The target is chromosome partitioning protein ParB from Paenibacillaceae, possibly a single domain of it.

Target sequence: MSVFTLKSAMEFASNDDIETWIHLVLNGEGDNVGLSKGLKNKKRYWIGPIEIETRCLDRVVGPESHMEYIEDEEWWNHNINQICKRLEDGWDMPPLIAENRNGTLSVRDGNHRLGALQKLNKEKCHIIIWDDGGVENILKF

Starting minibinder sequence: MRELVEFLVKEAFKGVKDVNIEEVIDIIYDLAESFAEKNENIDDAQLGFAIYFFAKQYLREKYGKYSQQ

Folding the sequences together gives this model.
């Protein structure tokens, strides 16, 4: 079974081992090695996976001119369409990973997946959240 | 910081075909972090995200290599 699934994330979380899952995914199928390296430089506080309304998430990658990281529109659409098809085929999509930036949930892994959820008008999704100051800052979600 | 990281990634990959991307990321990470300490507070997770975003973008544009995640 692939670790790049919600079921796998939930299993690791139930054993108090969600950080291991996060780094396995970021260095594997999630393909976000730089984020994995940067996360390890200090202690971070984590909750999740939890279910949240998709509209509460701040996407930081996309073709829009205001995006923090602007991506070519044709490449963006290619990835979004492939993810949409995978979701329609019943993919057990792994949780997204977001940074708590003073109450704003900035997605740092899963921006293409969030784009697909938005395109499909999916109202809810699963997320893992970190905070640099303490778990008390993210329990409210 | 994003503009600096984009520049450093492009310079690191310039003219080299068989670069170990993880080693290049480590070098750029250390260099960019040194500059950030002098000029601004930059979180290492944000820096690591930026480096890998631009590294993947460069490799996609030059070699057709990319991830769909």
């Amino acid at each position: 079974m692939s670790v790049f699934t919600l079921k796998s994330a939930m299993e690791f979380a139930s054993n108090d081992d969600i950080e291991t899952w996060i780094h396995l995914v970021l260095n594997g199928e999630g393909d976000n090695v730089g984020l994995s390296k940067g996360l390890k430089n200090k202690k971070r506080y984590w909750i999740g996976p939890i279910e949240i309304e998709t509209r509460c998430l701040d996407r930081v990658v996309g073709p829009e001119s205001h995006m923090e990281y602007i991506e070519d529109e044709e490449w963006w659409n290619h990835n979004i369409n492939q993810i949409c098809k995978r979701l329609e085929d019943g993919w057990d999509m792994p949780p997204l990973i977001a940074e708590n930036r003073n109450g704003t949930l900035s997605v740092r892994d899963g921006n293409h997946r969030l784009g697909a959820l938005q395109k499909l008008n999916k109202e809810k999704c699963h997320i893992i959240i970190w905070d640099d100051g303490g778990v008390e800052n993210i329990l409210k979600f | 910081m994003r503009e600096l990281v984009e520049f450093l990634v492009k310079e690191a990959f310039k003219g080299v075909k068989d670069v170990n991307i993880e080693e290049v990321i480590d070098i750029i990470y250390d260099l960019a972090e040194s500059f950030a300490e002098k000029n601004e507070n930059i979180d290492d997770a944000q820096l690591g995200f930026a480096i890998y975003f631009f590294a993947k973008q460069y490799l996609r544009e030059k070699y057709g290599k990319y991830s769909q995640q």

All structures and binding effects here are computed rather than measured, and may be mistaken.

## Mutant 1: R2K, I25V, K38G

The starting design is our first incumbent, the one to beat. Its Arg2 lies against target Glu68 and Tyr69, forming a salt bridge with the glutamate, while its Ile25 and Lys38 make no steady contact. What do R2K, I25V and K38G do to binding?

Result: Nothing notable; predicted binding holds steady, and the incumbent stays. Binder Lys2 still meets target Tyr69 and trades the salt bridge for a hydrogen bond to the Glu68 backbone. Elsewhere, binder Tyr29 loses its packing while binder Glu22 gains some, so the changes may cancel.

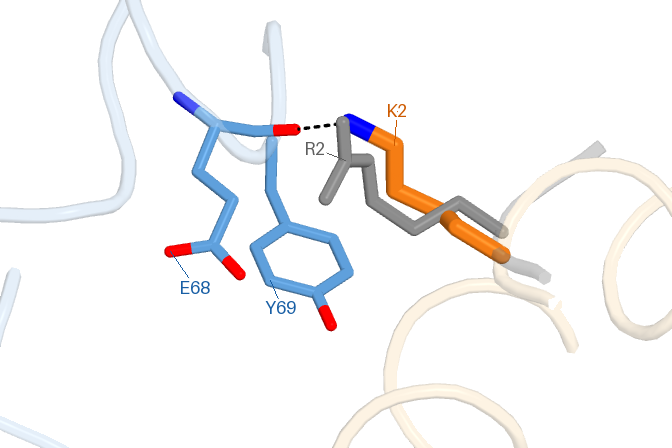
R2K beside target Glu68 and Tyr69, with the old side chain gray, the new one orange and target residues blue. Only one of the repeated predictions is pictured each time, with dashes for its possible hydrogen bonds; the text counts only contacts that most of the models share.

## Mutant 2: A50I, Y52H, Q69I

In binder helix 3, Ala50 rests on target Tyr69, and Tyr52 covers target Asp31 through Gly34, hydrogen bonding to Asp31. The binder's last residue, Gln69, grazes target Gly30 and His112. Do A50I, Y52H and Q69I reduce binding?

Result: Yes, they reduce predicted binding. Binder His52 covers the same stretch and Ile50 still meets target Tyr69, but binder Phe49 leaves target Val61, Phe54 leaves Tyr69, and Arg2 loses its salt bridge. The branched isoleucine may crowd its neighbours, though no swap is isolated.

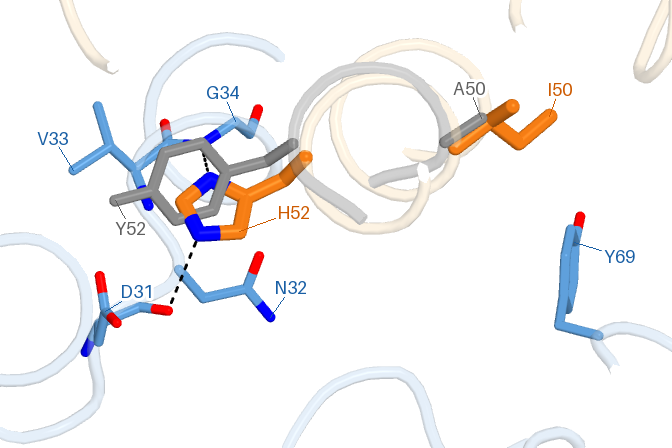
Y52H and A50I with target Asp31 through Gly34 and Tyr69.

## Mutant 3: F53Y, F54A, Y66I

Binder Phe53 and Phe54 both press on target Tyr69, and Phe53 also reaches target Val61. Binder Tyr66 brushes target Trp75. Is the F53Y, F54A, Y66I mutant a tighter or a looser binder than the incumbent?

Result: Far looser, by prediction, with no reliable bound arrangement. Removing one ring and adding a hydroxyl to another may disrupt the aromatic cluster around target Tyr69.

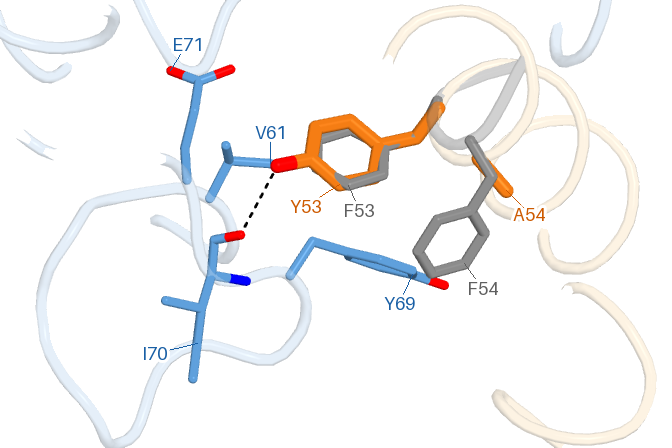
F53Y and F54A with target Val61, Tyr69, Ile70 and Glu71.

## Mutant 4: Y66V, Q69Y

In the binder's tail, Tyr66 only skims target Trp75, as Gln69 does target Gly30 and His112. Is the pair Y66V and Q69Y affinity-enhancing, affinity-reducing or affinity-neutral?

Result: Affinity-neutral in the prediction, so neither swap is kept. Neither new side chain holds a steady contact, suggesting that these tail positions contribute little here.

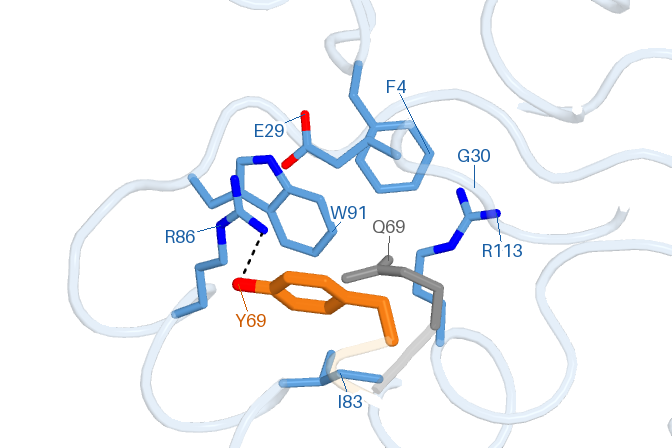
Q69Y with target residues including Phe4, Gly30 and Arg113.

## Mutant 5: A50Y, Q68N

Binder Ala50 sets its methyl group against target Tyr69, and binder Gln68 lightly meets target Asn79. What do A50Y and Q68N do to binding?

Result: They weaken predicted binding. Binder Tyr50 packs against and hydrogen bonds to target Glu68, and binder Asn68 meets target His112. However, position 50 no longer rests on target Tyr69, and binder Arg2 loses both that tyrosine and its salt bridge. The large ring may displace better contacts than it makes.

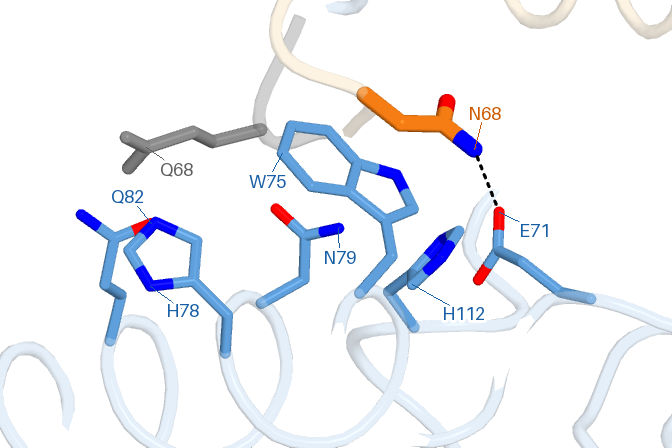
Q68N with target residues including His78, Asn79 and His112.

## Mutant 6: D43R, G48L

Binder Asp43, in the loop before helix 3, forms salt bridges with target Lys42 and Arg44, though the target's acidic Glu99 and Asp132 are also close. Binder Gly48 just reaches target Gly34 and Leu35. Do D43R and G48L reduce binding?

Result: Yes, predicted binding falls sharply, and the binder cannot be placed with confidence. Arginine would face the positive charges that aspartate paired with, and leucine may fit poorly against the target helix. Either could be responsible.

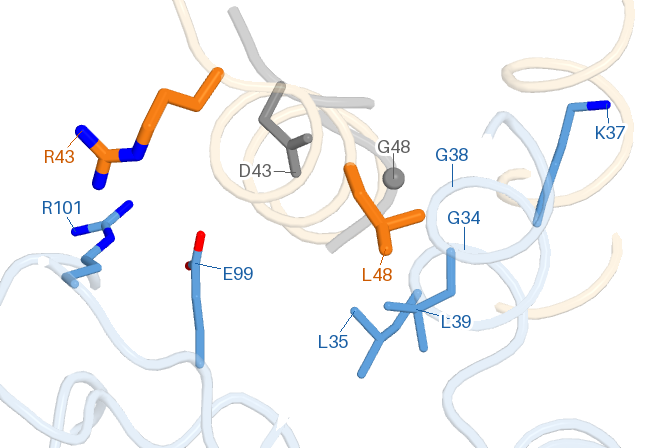
D43R and G48L laid onto the incumbent's pose, near target Gly34, Leu35, Gly38 and Glu99.

## Mutant 7: D43L, A45I, A50L

Binder Asp43 pairs with target Lys42 and Arg44. In binder helix 3, Ala45 nestles against target Leu39 and Trp130, and Ala50 against target Tyr69. Do D43L, A45I and A50L make a tighter or a looser binder?

Result: A much looser one is predicted, and no convincing complex emerges. Extra hydrophobic bulk helps only where there is room, and these alanine sites may have little. Leucine also cannot replace a salt bridge.

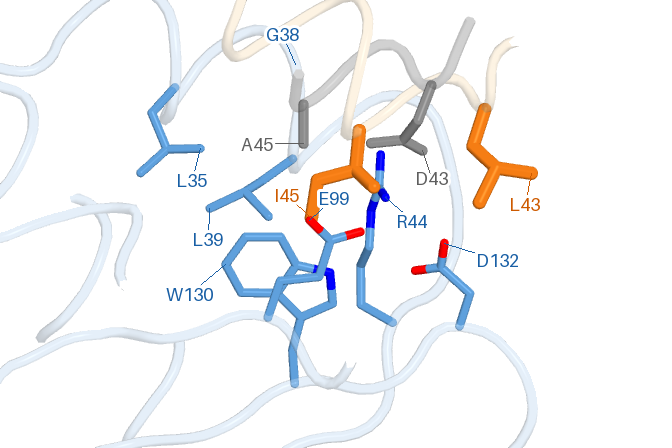
A45I and D43L overlaid on the incumbent's pose, with target Leu39, Arg44 and Trp130.

## Mutant 8: R2K, R60L, Q69N

Binder Arg2 contacts target Glu68 and Tyr69, binder Arg60 leans on target Trp75, and binder Gln69 grazes target Gly30 and His112. Do R2K, R60L and Q69N count as enhancing, reducing or neutral for affinity?

Result: Neutral, as modelled, and the incumbent stays. Binder Leu60 still lies on target Trp75, suggesting that this contact needs no positive charge. Binder Lys2 and Gln57 hydrogen bond to the target backbone at Glu68 and Ile70, respectively, without a net gain.

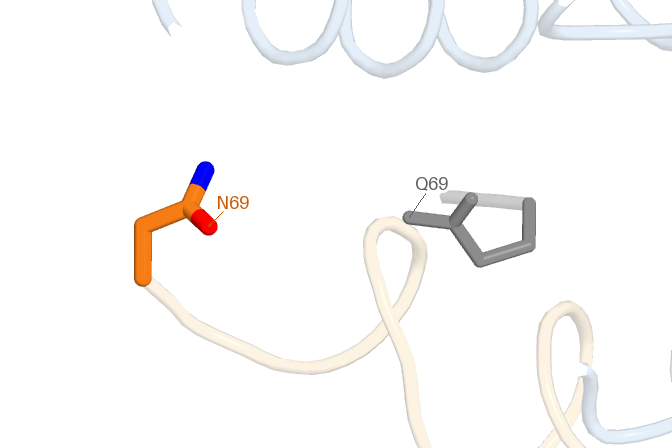
Q69N with the old binder laid onto the new pose and no target residue near enough to draw.

## Mutant 9: D43Y, D44A, Q68N

Binder Asp43 bridges to target Lys42 and Arg44, while its neighbour Asp44 touches target Gly38 and hydrogen bonds to target Asn41. Binder Gln68 brushes target Asn79. What do D43Y, D44A and Q68N do to binding?

Result: They greatly weaken predicted binding, leaving no dependable structure of the complex. Losing both acidic side chains probably removes a polar anchor at the start of binder helix 3.

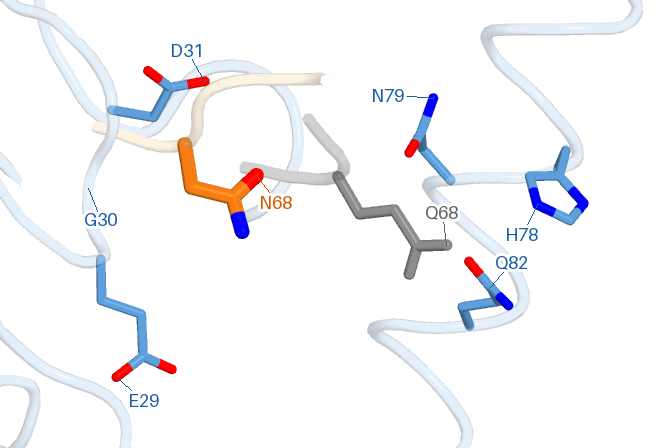
Q68N superimposed on the incumbent's pose, with target Gly30, Asp31, His78 and Asn79.

## Mutant 10: F7E, E37K

Neither Phe7 in binder helix 1 nor Glu37 in binder helix 2 has a steady contact with the target. Do F7E and E37K reduce binding?

Result: No, they increase predicted binding, and this mutant becomes the incumbent, carrying both swaps forward. Neither new residue steadily touches the target, so the contacts do not explain the gain.

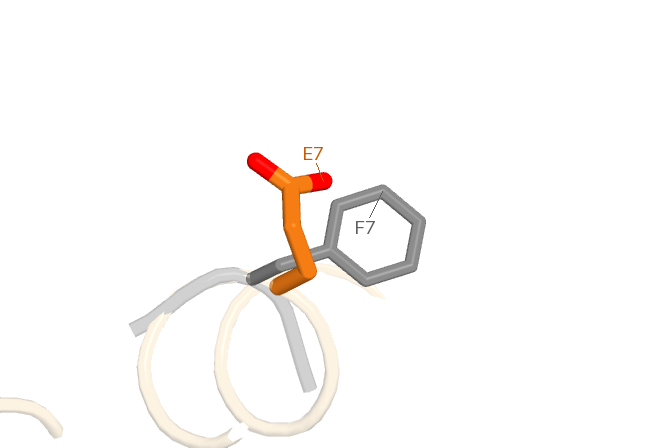
F7E, with no target residue close enough to be drawn.

## Mutant 11: Q46Y, F49E, A50L

Along binder helix 3, Gln46 skims target Tyr69 and Arg101, Phe49 sits among target Val61, Tyr69 and Arg108, and Ala50 rests on that same tyrosine. Is the Q46Y, F49E, A50L mutant tighter or looser than the new incumbent?

Result: Far looser in the prediction, with its placement uncertain. Replacing a packed ring with a carboxylate, which is costly to strip of water, is a plausible cause. The two enlarged neighbours may contribute too.

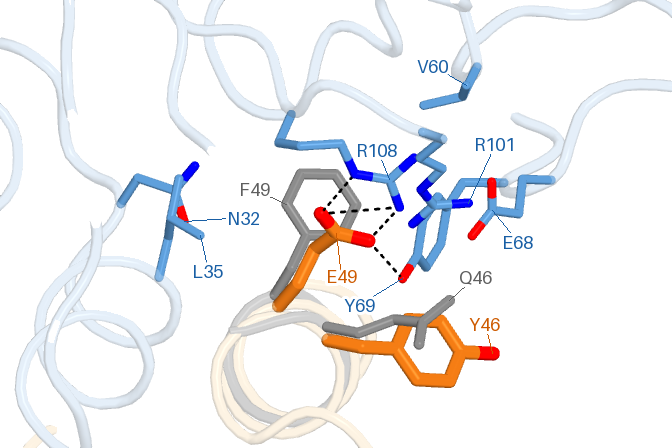
F49E and Q46Y with target residues including Tyr69, Arg101 and Arg108.

## Mutant 12: G48I, Y52F

Binder Gly48 lightly meets target Gly34 and Leu35. Binder Tyr52 lies across target Asp31 through Gly34 and hydrogen bonds to Asp31. Are G48I and Y52F together affinity-enhancing, affinity-reducing or affinity-neutral?

Result: Strongly affinity-reducing, as computed, and no trustworthy binding mode appears. Phenylalanine lacks tyrosine's hydrogen-bonding hydroxyl, and isoleucine, branched close to its backbone, may push the binder and target helices apart. The two effects cannot be separated here.

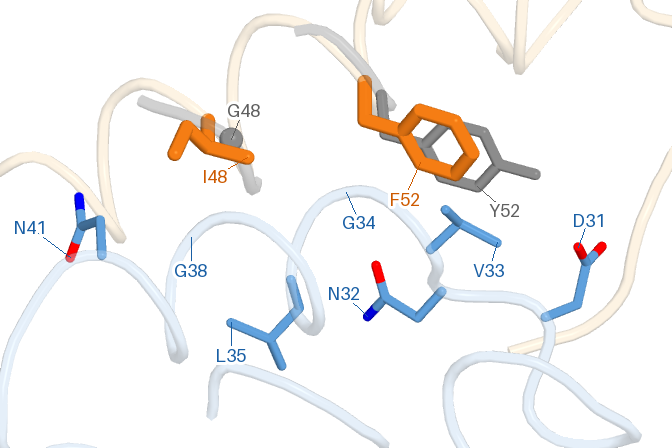
Y52F and G48I with target Asp31 through Leu35, Gly38 and Asn41.

## Mutant 13: D43K, A45K

Binder Asp43 still pairs with target Lys42 and Arg44, near target Glu99 and Asp132. Binder Ala45 touches target Leu39 and Trp130. What do D43K and A45K do to binding?

Result: They severely weaken predicted binding, and the binder finds no clear seat. The nearby target acids apparently do not make this a good home for lysines. Binder Lys43 may be repelled by the basic pair, while Lys45 would bring length and charge to a hydrophobic spot.

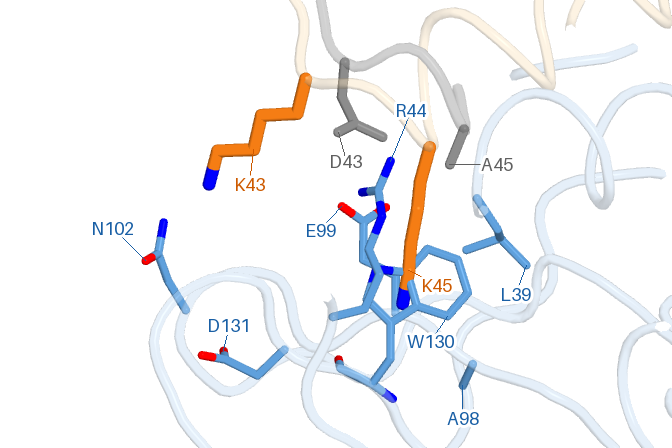
A45K and D43K laid onto the incumbent's pose, with target Leu39, Arg44, Glu99 and Trp130.

## Mutant 14: D43E, G48N, R60Q

Binder Asp43 bridges to target Lys42 and Arg44, binder Gly48 grazes target Gly34 and Leu35, and binder Arg60 lies on target Trp75. Do D43E, G48N and R60Q reduce binding?

Result: No, they greatly increase predicted binding, and all three join F7E and E37K in the new incumbent. Binder Glu43 keeps the bridge to target Arg44, Asn48 packs against target Gly34 and Gly38, and Gln60 stays on target Trp75.

The binder also shifts. Its Leu4 and Glu7 now meet target Lys37, Glu7 through a salt bridge, while its Tyr29, Asp44 and Ala45 give up some packing. Glycines leave a helix's backbone exposed, and a compact, polar asparagine may suit that surface. The gain plausibly comes from this fit and from recruiting binder helix 1, but no single swap can claim it.

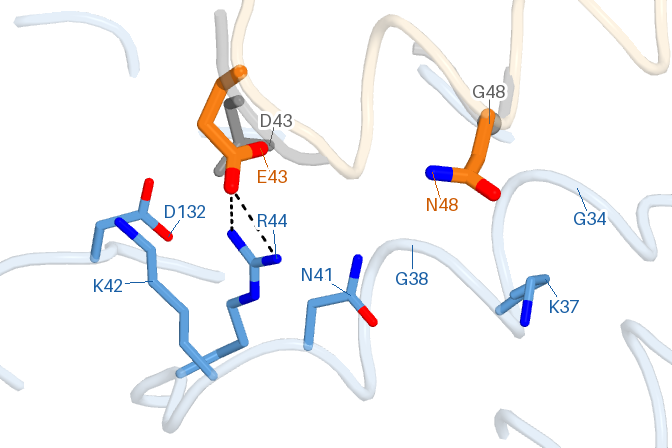
D43E and G48N with target Gly34, Lys37, Gly38, Lys42 and Arg44.

## Mutant 15: E6K, G15K, E43D

Binder Glu6, in helix 1, and Gly15, in a loop, have no steady target partner. Binder Glu43 pairs with target Arg44, near target Asp132. Do E6K, G15K and E43D give a tighter or a looser binder?

Result: Much looser, by prediction. Binder Asp43 bridges to both target Lys42 and Arg44, and binder Arg2 regains contacts, yet binder Leu4 and Glu7 let go of target Lys37. The shorter acid may favor the earlier seating, or the added lysines may discourage helix 1 from approaching a positive residue.

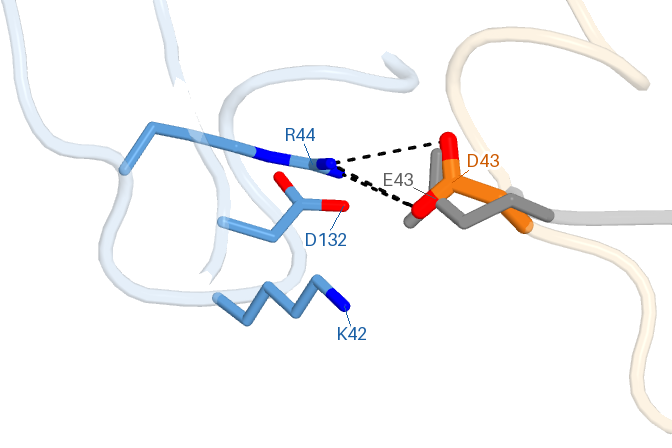
E43D with target Lys42, Arg44 and Asp132.

## Mutant 16: L4W, N48E, A50W

Binder Leu4 rests on target Lys37, binder Asn48 on target Gly34 and Gly38, and binder Ala50 on target Tyr69. How should we class L4W, N48E and A50W: enhancing, reducing or neutral?

Result: They sharply reduce expected affinity, and no credible docked structure results. The tryptophans may be too large for their sites, and glutamate would press a charge against target glycines that cannot balance it.

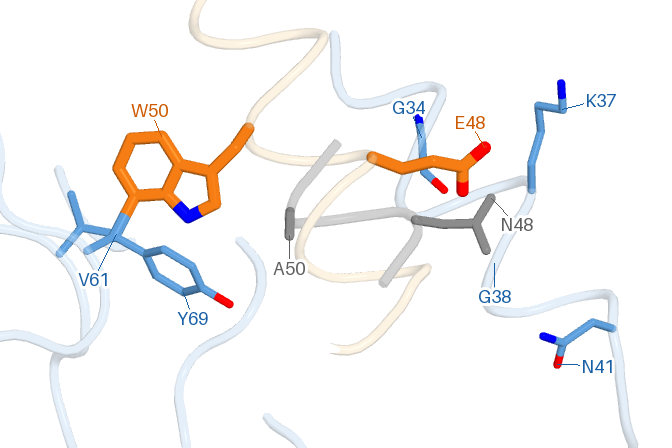
N48E and A50W with target Gly34, Gly38, Val61 and Tyr69.

## Mutant 17: N48G, F53Y, Q60L

On binder helix 3, Asn48 covers target Gly34 and Gly38, Phe53 meets target Val61 and Tyr69, and Gln60 touches target Trp75. What do N48G, F53Y and Q60L do to binding?

Result: Predicted binding weakens greatly, and the bound geometry is unresolved. Binder Leu60 is tolerated in mutant 8, albeit in a different background, so suspicion falls more on the missing asparagine or the added hydroxyl.

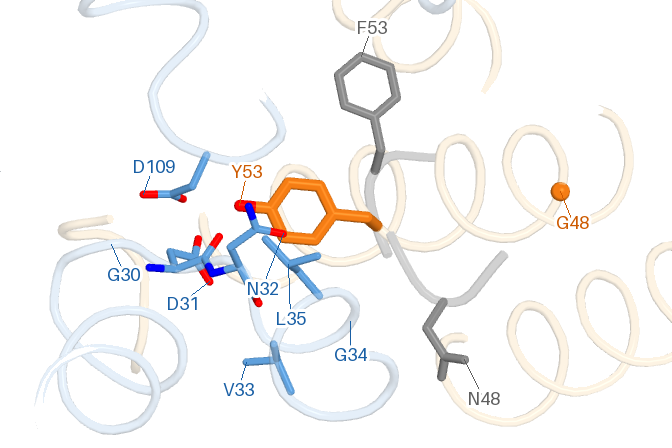
F53Y and N48G overlaid on the incumbent's pose, with target Gly30 through Leu35 and Asp109.

## Mutant 18: L31K, F35K, Q69N

In binder helix 2, Leu31 makes no steady target contact, while Phe35 lies against target Tyr69. Binder Gln69 skims target Phe4, Gly30, Asp31 and Arg113. Do L31K, F35K and Q69N reduce binding?

Result: Yes, modelled binding drops steeply, with no well-defined complex. Since Q69N also appears in the neutral mutant 8, the lysines are likelier causes. They remove a ring from beside target Tyr69 and may destabilize the binder's own hydrophobic core.

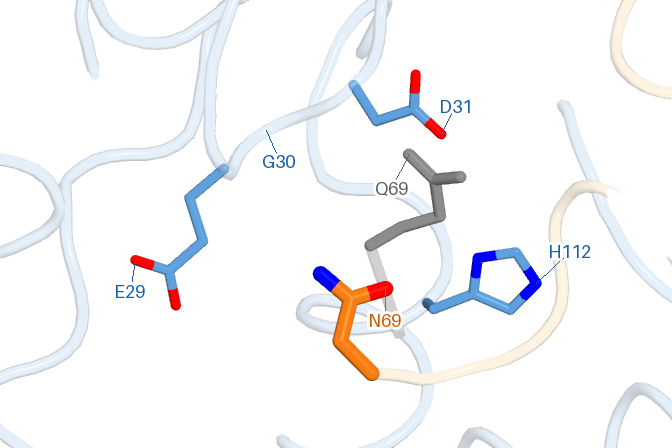
Q69N superimposed on the incumbent's pose, with target Glu29, Gly30, Asp31 and His112.

## Mutant 19: Q46E, N48G, F53Y

Binder Gln46 now hydrogen bonds to target Glu99 and leans on target Arg108. Binder Asn48 covers target Gly34 and Gly38, and binder Phe53 meets target Val61 and Tyr69. Is the Q46E, N48G, F53Y mutant tighter or looser than the incumbent?

Result: Far looser, as computed. Binder Glu46 gains a salt bridge to target Arg101 but sits near the like-charged target Glu68. Binder Tyr53 keeps the old ring's partners, whereas Gly48 hardly reaches the target, and Leu4 and Glu7 lose target Lys37. The asparagine may help hold the orientation that engages binder helix 1.

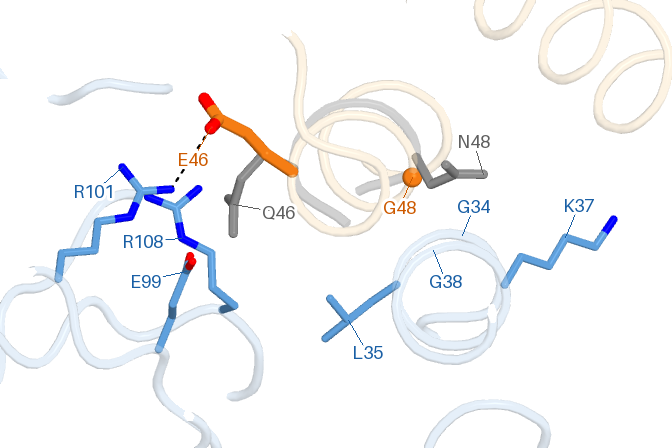
Q46E and N48G with target Gly34, Gly38, Glu99, Arg101 and Arg108.

## What does this target want?

The best design overall is mutant 14, which carries F7E, E37K, D43E, G48N and R60Q and is predicted to bind far better than the start.

Final sequence: MRELVEELVKEAFKGVKDVNIEEVIDIIYDLAESFAKKNENIEDAQLNFAIYFFAKQYLQEKYGKYSQQ

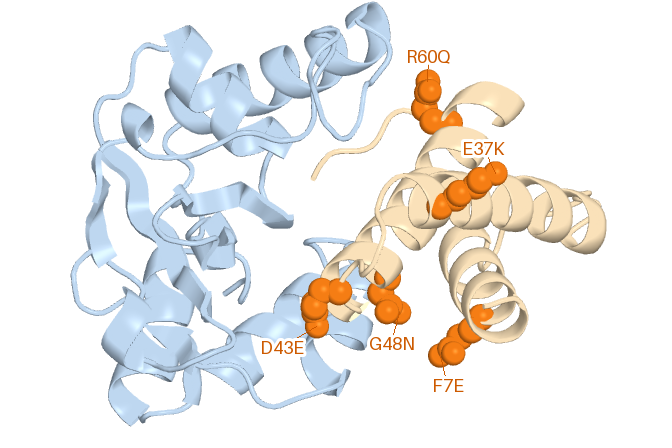
The whole final complex, with the target pale blue, the binder pale orange and side chains that differ from the start as orange spheres.

The predictions favor an interface built on binder helix 3, although grouped swaps make each position's preference an inference. Target Tyr69 suits aromatic company from binder Phe49, Phe53 and Phe54, plus Phe35 from helix 2, with a small Ala50 among them. Binder Tyr52 covers target Asp31 through Gly34, and binder Lys56 pairs with that aspartate.

Around the start of helix 3, the predictions favor an acid at binder position 43, glutamate in the best design, facing target Arg44. They also favor binder Asp44 and Gln46 as hydrogen-bond partners for target Asn41 and Glu99, a small binder Ala45, and a compact, polar binder Asn48 against target Gly34 and Gly38. Binder Leu4 and Glu7 add packing and a complementary charge at target Lys37. Binder position 60 appears more forgiving, since arginine, leucine and glutamine all reach target Trp75.

In the binder, the predictions argue against basic or uncharged residues at 43, bulk at 45 or 50, leucine, isoleucine or glutamate at 48, and charges in place of the hydrophobic residues at 31, 35 and 49. They favor leaving the aromatic cluster intact and keeping helix 1 against target Lys37.